User: The target is nuclear transport factor 2 from Bdelloidea.

Target sequence: MSDFKAIGKAFIDFYYNKFDTGPRDGVAALYEPVNGMMNFNNSDFAKGAQQIAEKLRSLTFQTISHTVSTMDIQPTYDNCILIVVTGALKADNDPPMQFTETFLLRCINNSWLVINNVFRLILHG

Starting minibinder: MLSFEDEAKEVQAEFQFIVFEVVLETDPDKADKMYESLKKKYIETGNDFWLKKLIEAYKKLNQ

Expert: All structures and binding outcomes here are computed predictions, not measurements.

User: Would swapping the starting design for the F4->V, K41->L variant improve predicted binding?

Expert: No, it is a setback, so the start remains the baseline. Binder F4 rests on target A53, and binder K41 hydrogen-bonds to the backbone of target N109. Neither replacement holds a contact, probably because valine is too short and leucine's side chain cannot hydrogen-bond.

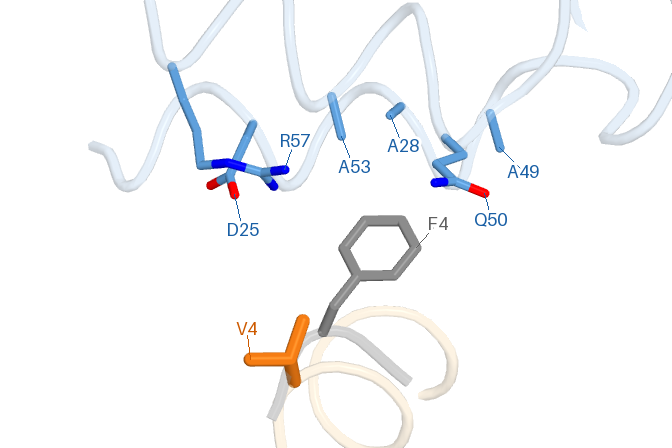
F4->V near target A53 and R57, with the old side chain gray, the new one orange and target residues blue. These views use one predicted model apiece and draw its polar contacts as dashes; some don't hold up in repeat predictions, and the text doesn't count them.

User: Is predicted binding lost with V11->F and T26->K?

Expert: Yes, it declines sharply, and the binder cannot be placed reliably. Its V11 fits against target F14, A29 and L30, where a ring may be too bulky, while its T26 only grazes the target.

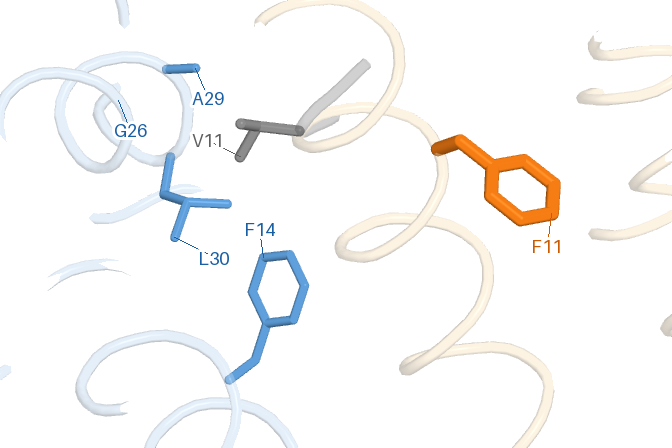
V11->F overlaid on the earlier pose, beside target F14, A29 and L30.

User: Are V19->R and K41->T predicted to improve on the baseline?

Expert: No, they are a large step backward, with no dependable pose. Binder V19 touches target I7 and W112, nonpolar neighbours that probably suit a charge poorly. The lysine that bonds to target N109 is also gone.

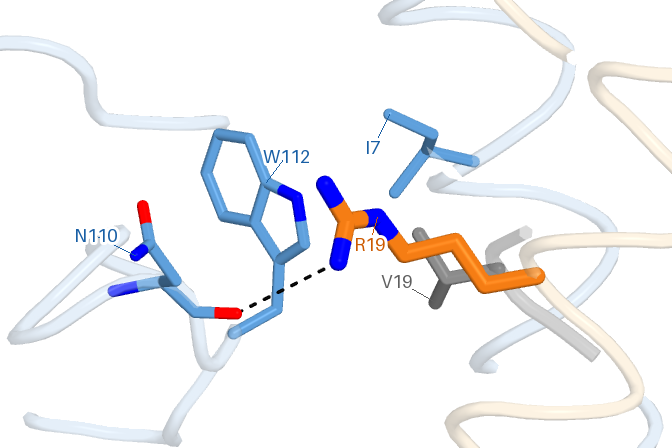
V19->R beside target I7, N110 and W112.

User: Could V11->M and F15->V boost affinity?

Expert: No, they are expected to reduce it. Methionine adds target K18 and G26 to its contacts, but binder F4 leaves target A53. Valine still meets target F11, F14 and L30, though it probably fills that hydrophobic site less well than a ring.

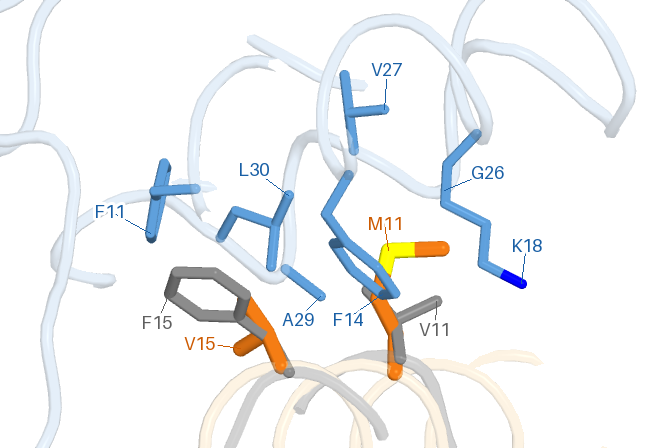
V11->M and F15->V among target F11, F14, K18 and L30.

User: Do F4->R and F15->W enhance modelled binding?

Expert: Yes, they enhance it, and this becomes the baseline. Tryptophan keeps target F11, F14 and L30, adds A10 and W112, and hydrogen-bonds to the W112 backbone, which phenylalanine's ring cannot do. Arginine trades target A53 for a spot near the like-charged target R57. Tryptophan thus seems the likelier contributor, although this step does not separate them.

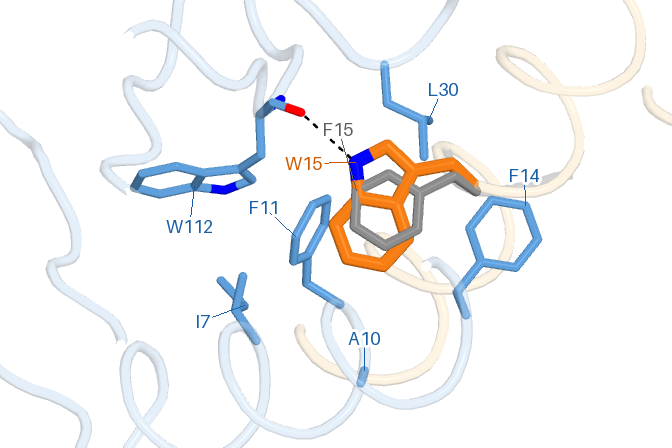
F15->W among target A10, F11, F14, L30 and W112.

User: Would adopting E14->R and T26->K improve predicted binding?

Expert: Yes, it is an improvement, and both join the baseline. Binder position 14 stays against target F14 but gives up its salt bridge to target K18. Binder E7 takes over that bridge and touches target P23, while binder V11 gains target K18. The longer lysine at 26 settles on target A6. Either change could be responsible.

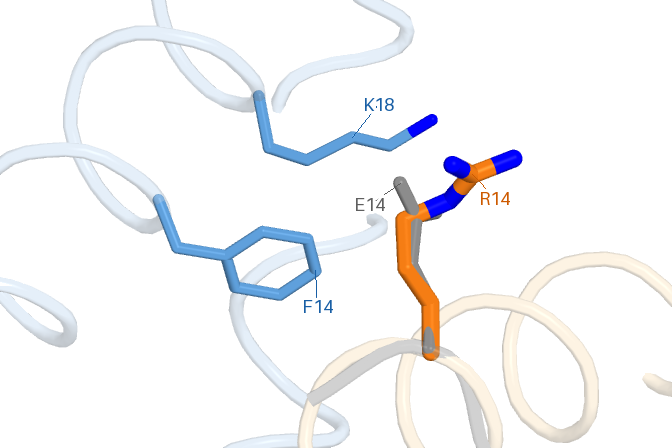
E14->R beside target F14 and K18.

User: Is binding lost with R4->D and V22->Y?

Expert: Yes, a steep decline is predicted. Aspartate loses the contact with target R57. Tyrosine keeps valine's partners, target A6 and I7, and adds D3, but binder K26 comes off A6, suggesting crowding.

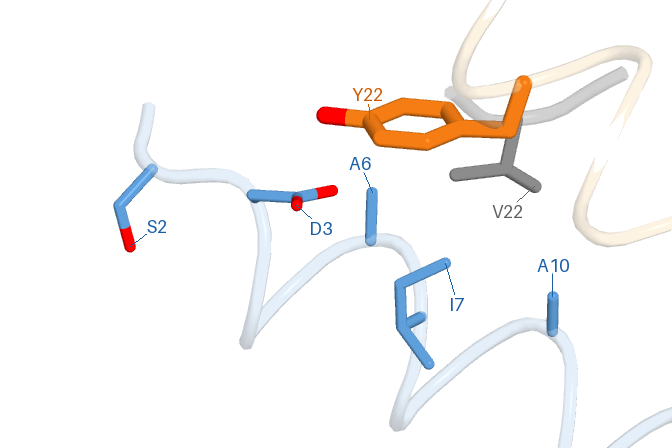
V22->Y beside target D3, A6 and I7.

User: Is the W15->E, L61->K variant predicted to be an improvement?

Expert: No, it is far worse, and no credible complex emerges. Binder L61 has no stable target contact, so the likelier cause is putting a carboxylate in tryptophan's hydrophobic site.

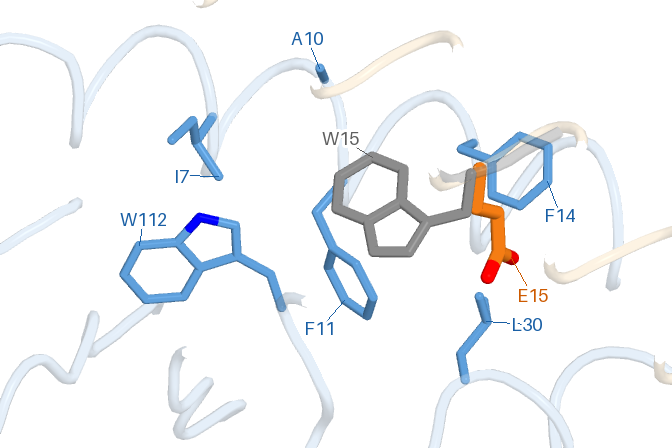
W15->E overlaid on the earlier pose, among target F11, F14 and W112.

User: Could R4->E and V11->Q strengthen binding?

Expert: No, they are expected to weaken it greatly. Glutamate leaves target R57 and lies near the like-charged target D25. Of valine's partners, target F14, K18, G26, A29 and L30, glutamine keeps only K18, consistent with a patch that prefers nonpolar side chains.

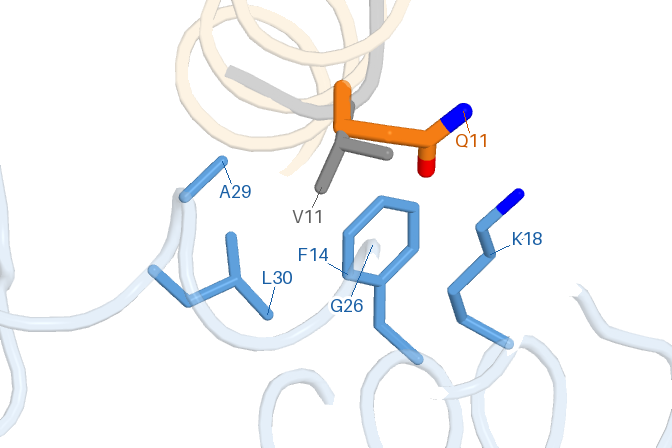
V11->Q beside target F14, K18 and L30.

User: Do W15->R and I18->E enhance predicted binding?

Expert: No, they reduce it severely, leaving the pose uncertain. Binder W15 and I18 both cover target F14, and charged replacements are probably poor substitutes for that nonpolar packing.

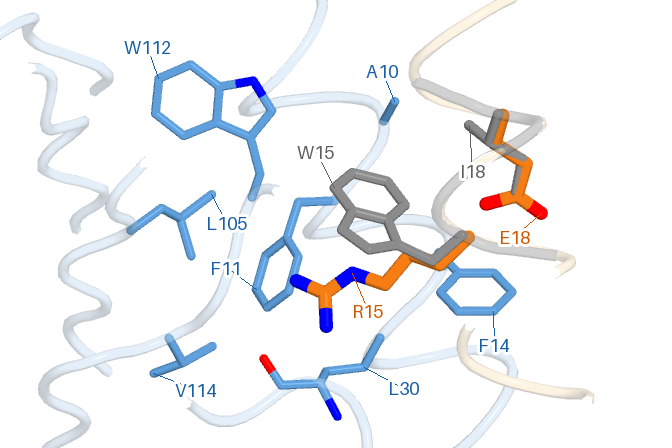
W15->R and I18->E overlaid on the earlier pose, near target F11, F14 and W112.

User: Would switching to R4->K and V22->Y improve the binder?

Expert: No, a major setback is predicted. Lysine keeps a positive charge near target R57. Tyrosine touches target A6 but loses I7, and binder K26 again leaves A6. Two poor results with different residues at position 4 cast suspicion on the tyrosine.

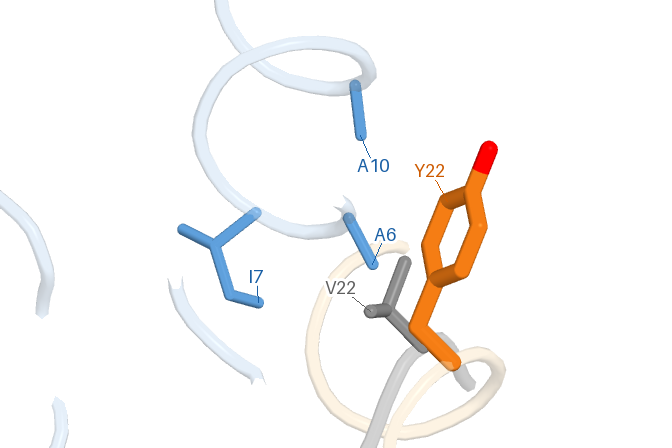
V22->Y near target A6, I7 and A10.

User: Is modelled binding lost with R4->F and W15->F?

Expert: Yes, it falls a long way. Restoring these starting residues recovers target A53, but position 15 forfeits target A10 and W112, including the hydrogen bond. That supports the value of the earlier pair of changes.

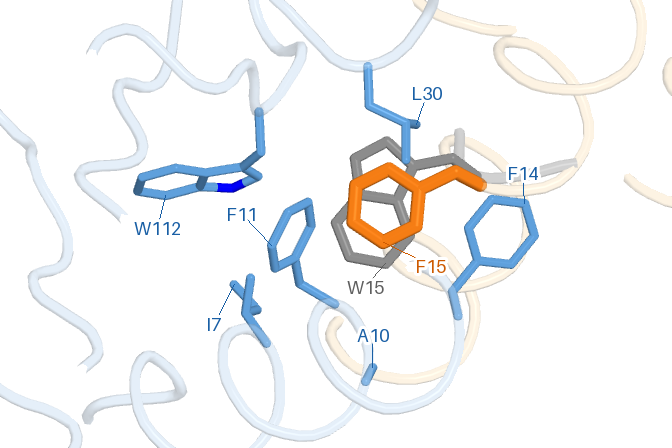
W15->F among target A10, F11, F14 and W112.

User: Are V11->I and W15->F predicted to beat the baseline?

Expert: No, they are a step backward. Isoleucine keeps valine's contacts, while phenylalanine again loses target A10 and W112, and binder E7 loses its bridge to target K18. A new bond from binder Q16 to the target W112 backbone apparently cannot compensate.

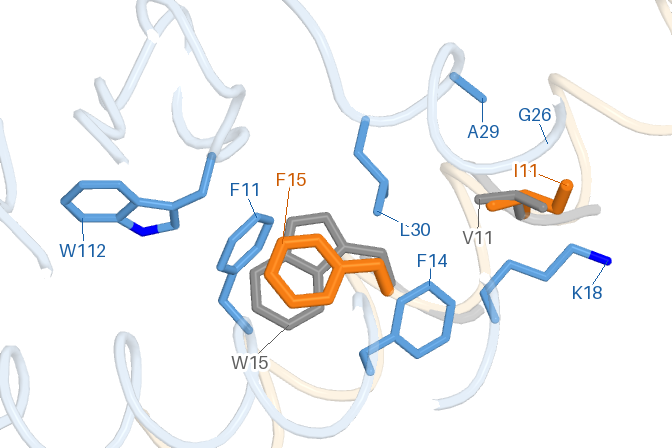
W15->F and V11->I near target F14, K18, L30 and W112.

User: Could A8->I and V23->F boost affinity?

Expert: No, predicted affinity drops. Both original residues only brush the target, whereas isoleucine presses on target A29 and phenylalanine on target D3 and I7. However, binder D27 approaches the like-charged D3, and contacts with target P23 and G26 disappear, which may offset the added packing.

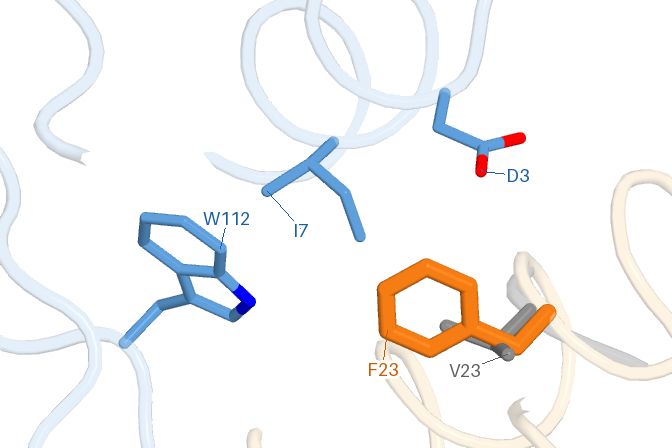
V23->F beside target D3, I7 and W112.

User: Do V22->W and D27->S enhance binding?

Expert: No, computed binding is much weaker. Position 27 remains peripheral. Tryptophan adds target D3 to valine's contacts, but binder K26 loses target A6, as it does with tyrosine at 22. Large rings seem to fit badly here.

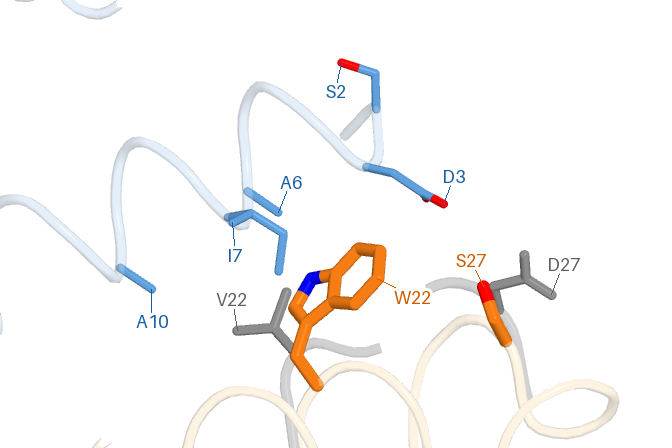
V22->W and D27->S near target D3, A6 and I7.

User: Would taking V19->L and K26->L improve predicted binding?

Expert: No, it is a setback. Binder L19 reaches target I7 and S111 as well as W112, but perhaps at its neighbours' expense: binder W15 loses its packing on W112, and binder V22 loses I7. Leucine at 26 only skims target A6, where lysine rests in the baseline.

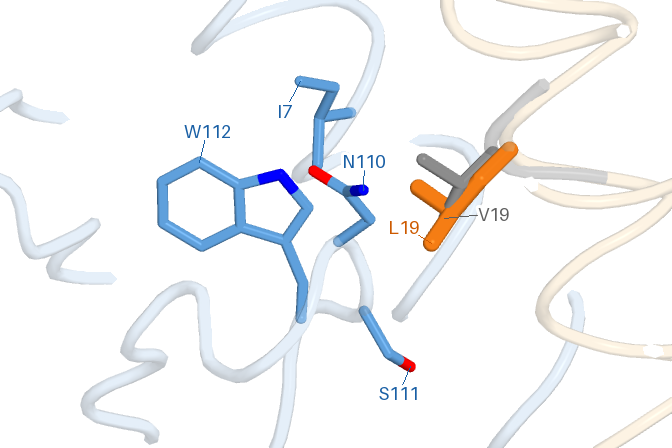
V19->L beside target I7, S111 and W112.

User: Is predicted binding lost with E7->Q and V11->A?

Expert: Yes, it declines. Neutral glutamine cannot keep the salt bridge to target K18. Alanine retains only K18 among valine's partners, probably being too short to reach the hydrophobic patch.

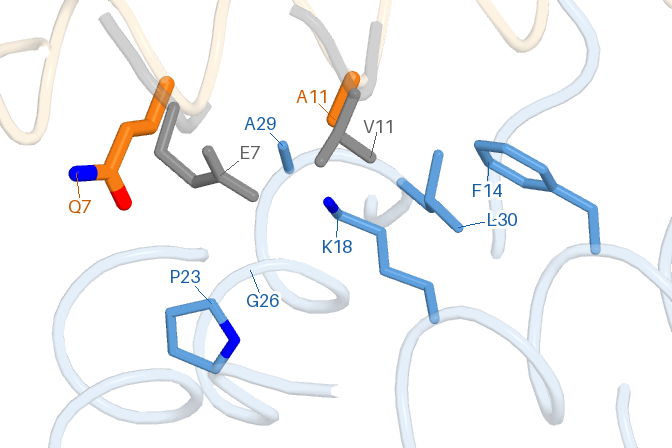
V11->A and E7->Q near target F14, K18, P23 and L30.

User: Is the W15->I, K26->E variant predicted to be an improvement?

Expert: No, it is a large step backward, with no trustworthy pose to interpret. Isoleucine is hydrophobic but lacks tryptophan's broad ring and hydrogen-bond donor. Glutamate, replacing the lysine on target A6, might also be repelled by target D3.

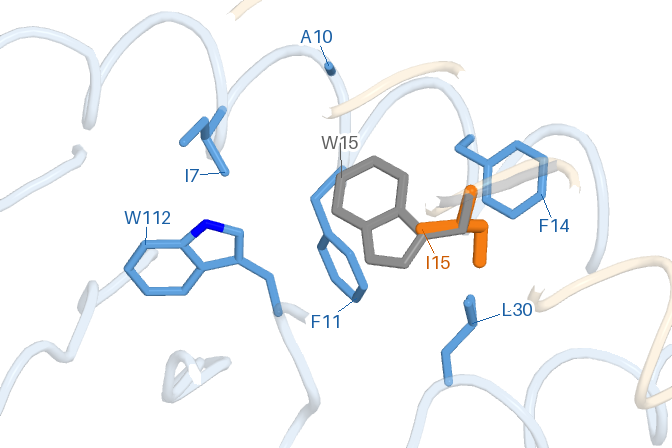
W15->I overlaid on the earlier pose, among target F11, F14 and W112.

User: Could E7->Q and K26->W strengthen binding?

Expert: No, they are expected to reduce it greatly. Glutamine loses target K18 and P23, and the binder moves. Its W26 sits against target A10, F11, F14 and L30 instead of A6, and bonds to the target W112 backbone. That is binder W15's site in the baseline, so a second tryptophan may compete for it.

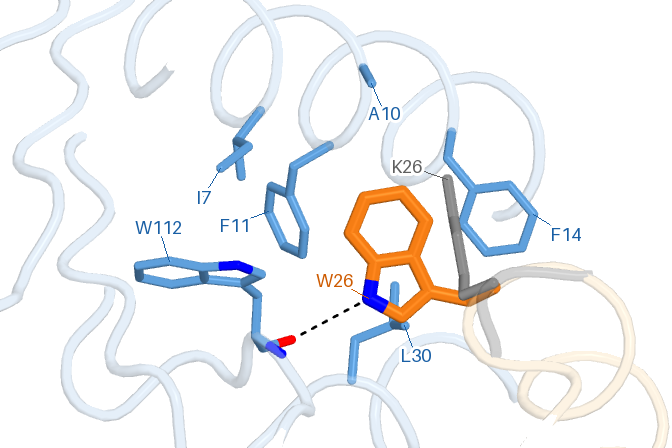
K26->W near target F11, F14 and W112, with the old binder overlaid on the new pose.

User: Which design is best overall?

Expert: The one carrying F4->R, E14->R, F15->W and T26->K, which has a confidently modelled interface and is predicted to bind better than the start.

Final sequence: MLSREDEAKEVQARWQFIVFEVVLEKDPDKADKMYESLKKKYIETGNDFWLKKLIEAYKKLNQ

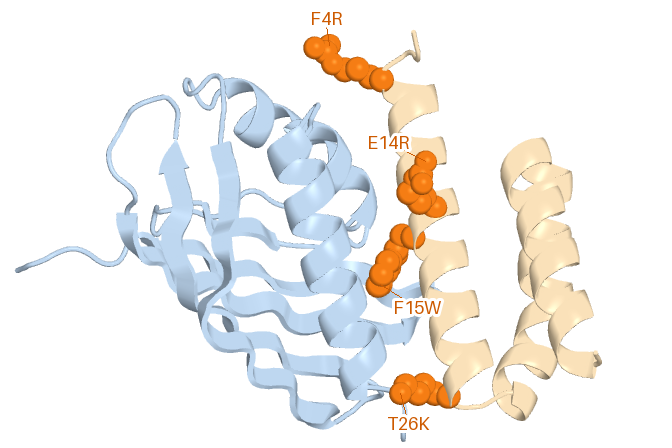
The final complex, with the target pale blue, the binder pale orange and side chains that differ from the start as orange spheres.

User: What does this target want from a binder?

Expert: The predictions favor a helix covering the hydrophobic surface around target F11, F14, L30 and W112, though paired changes make each position's role an inference. At the centre is binder W15, offering a broad ring and a hydrogen bond to the target backbone. Modest nonpolar side chains flank it: valines at 11, 19 and 22, and isoleucine at 18.

At the edges, binder E7 and K30 form salt bridges with target K18 and D3, while the long side chains of binder R14 and K26 lie on target F14 and A6. The predictions disfavor charged or smaller residues at 15, polar or undersized ones at 11, charges at 18 or 19, large rings at 11 or 22, and a second tryptophan at 26.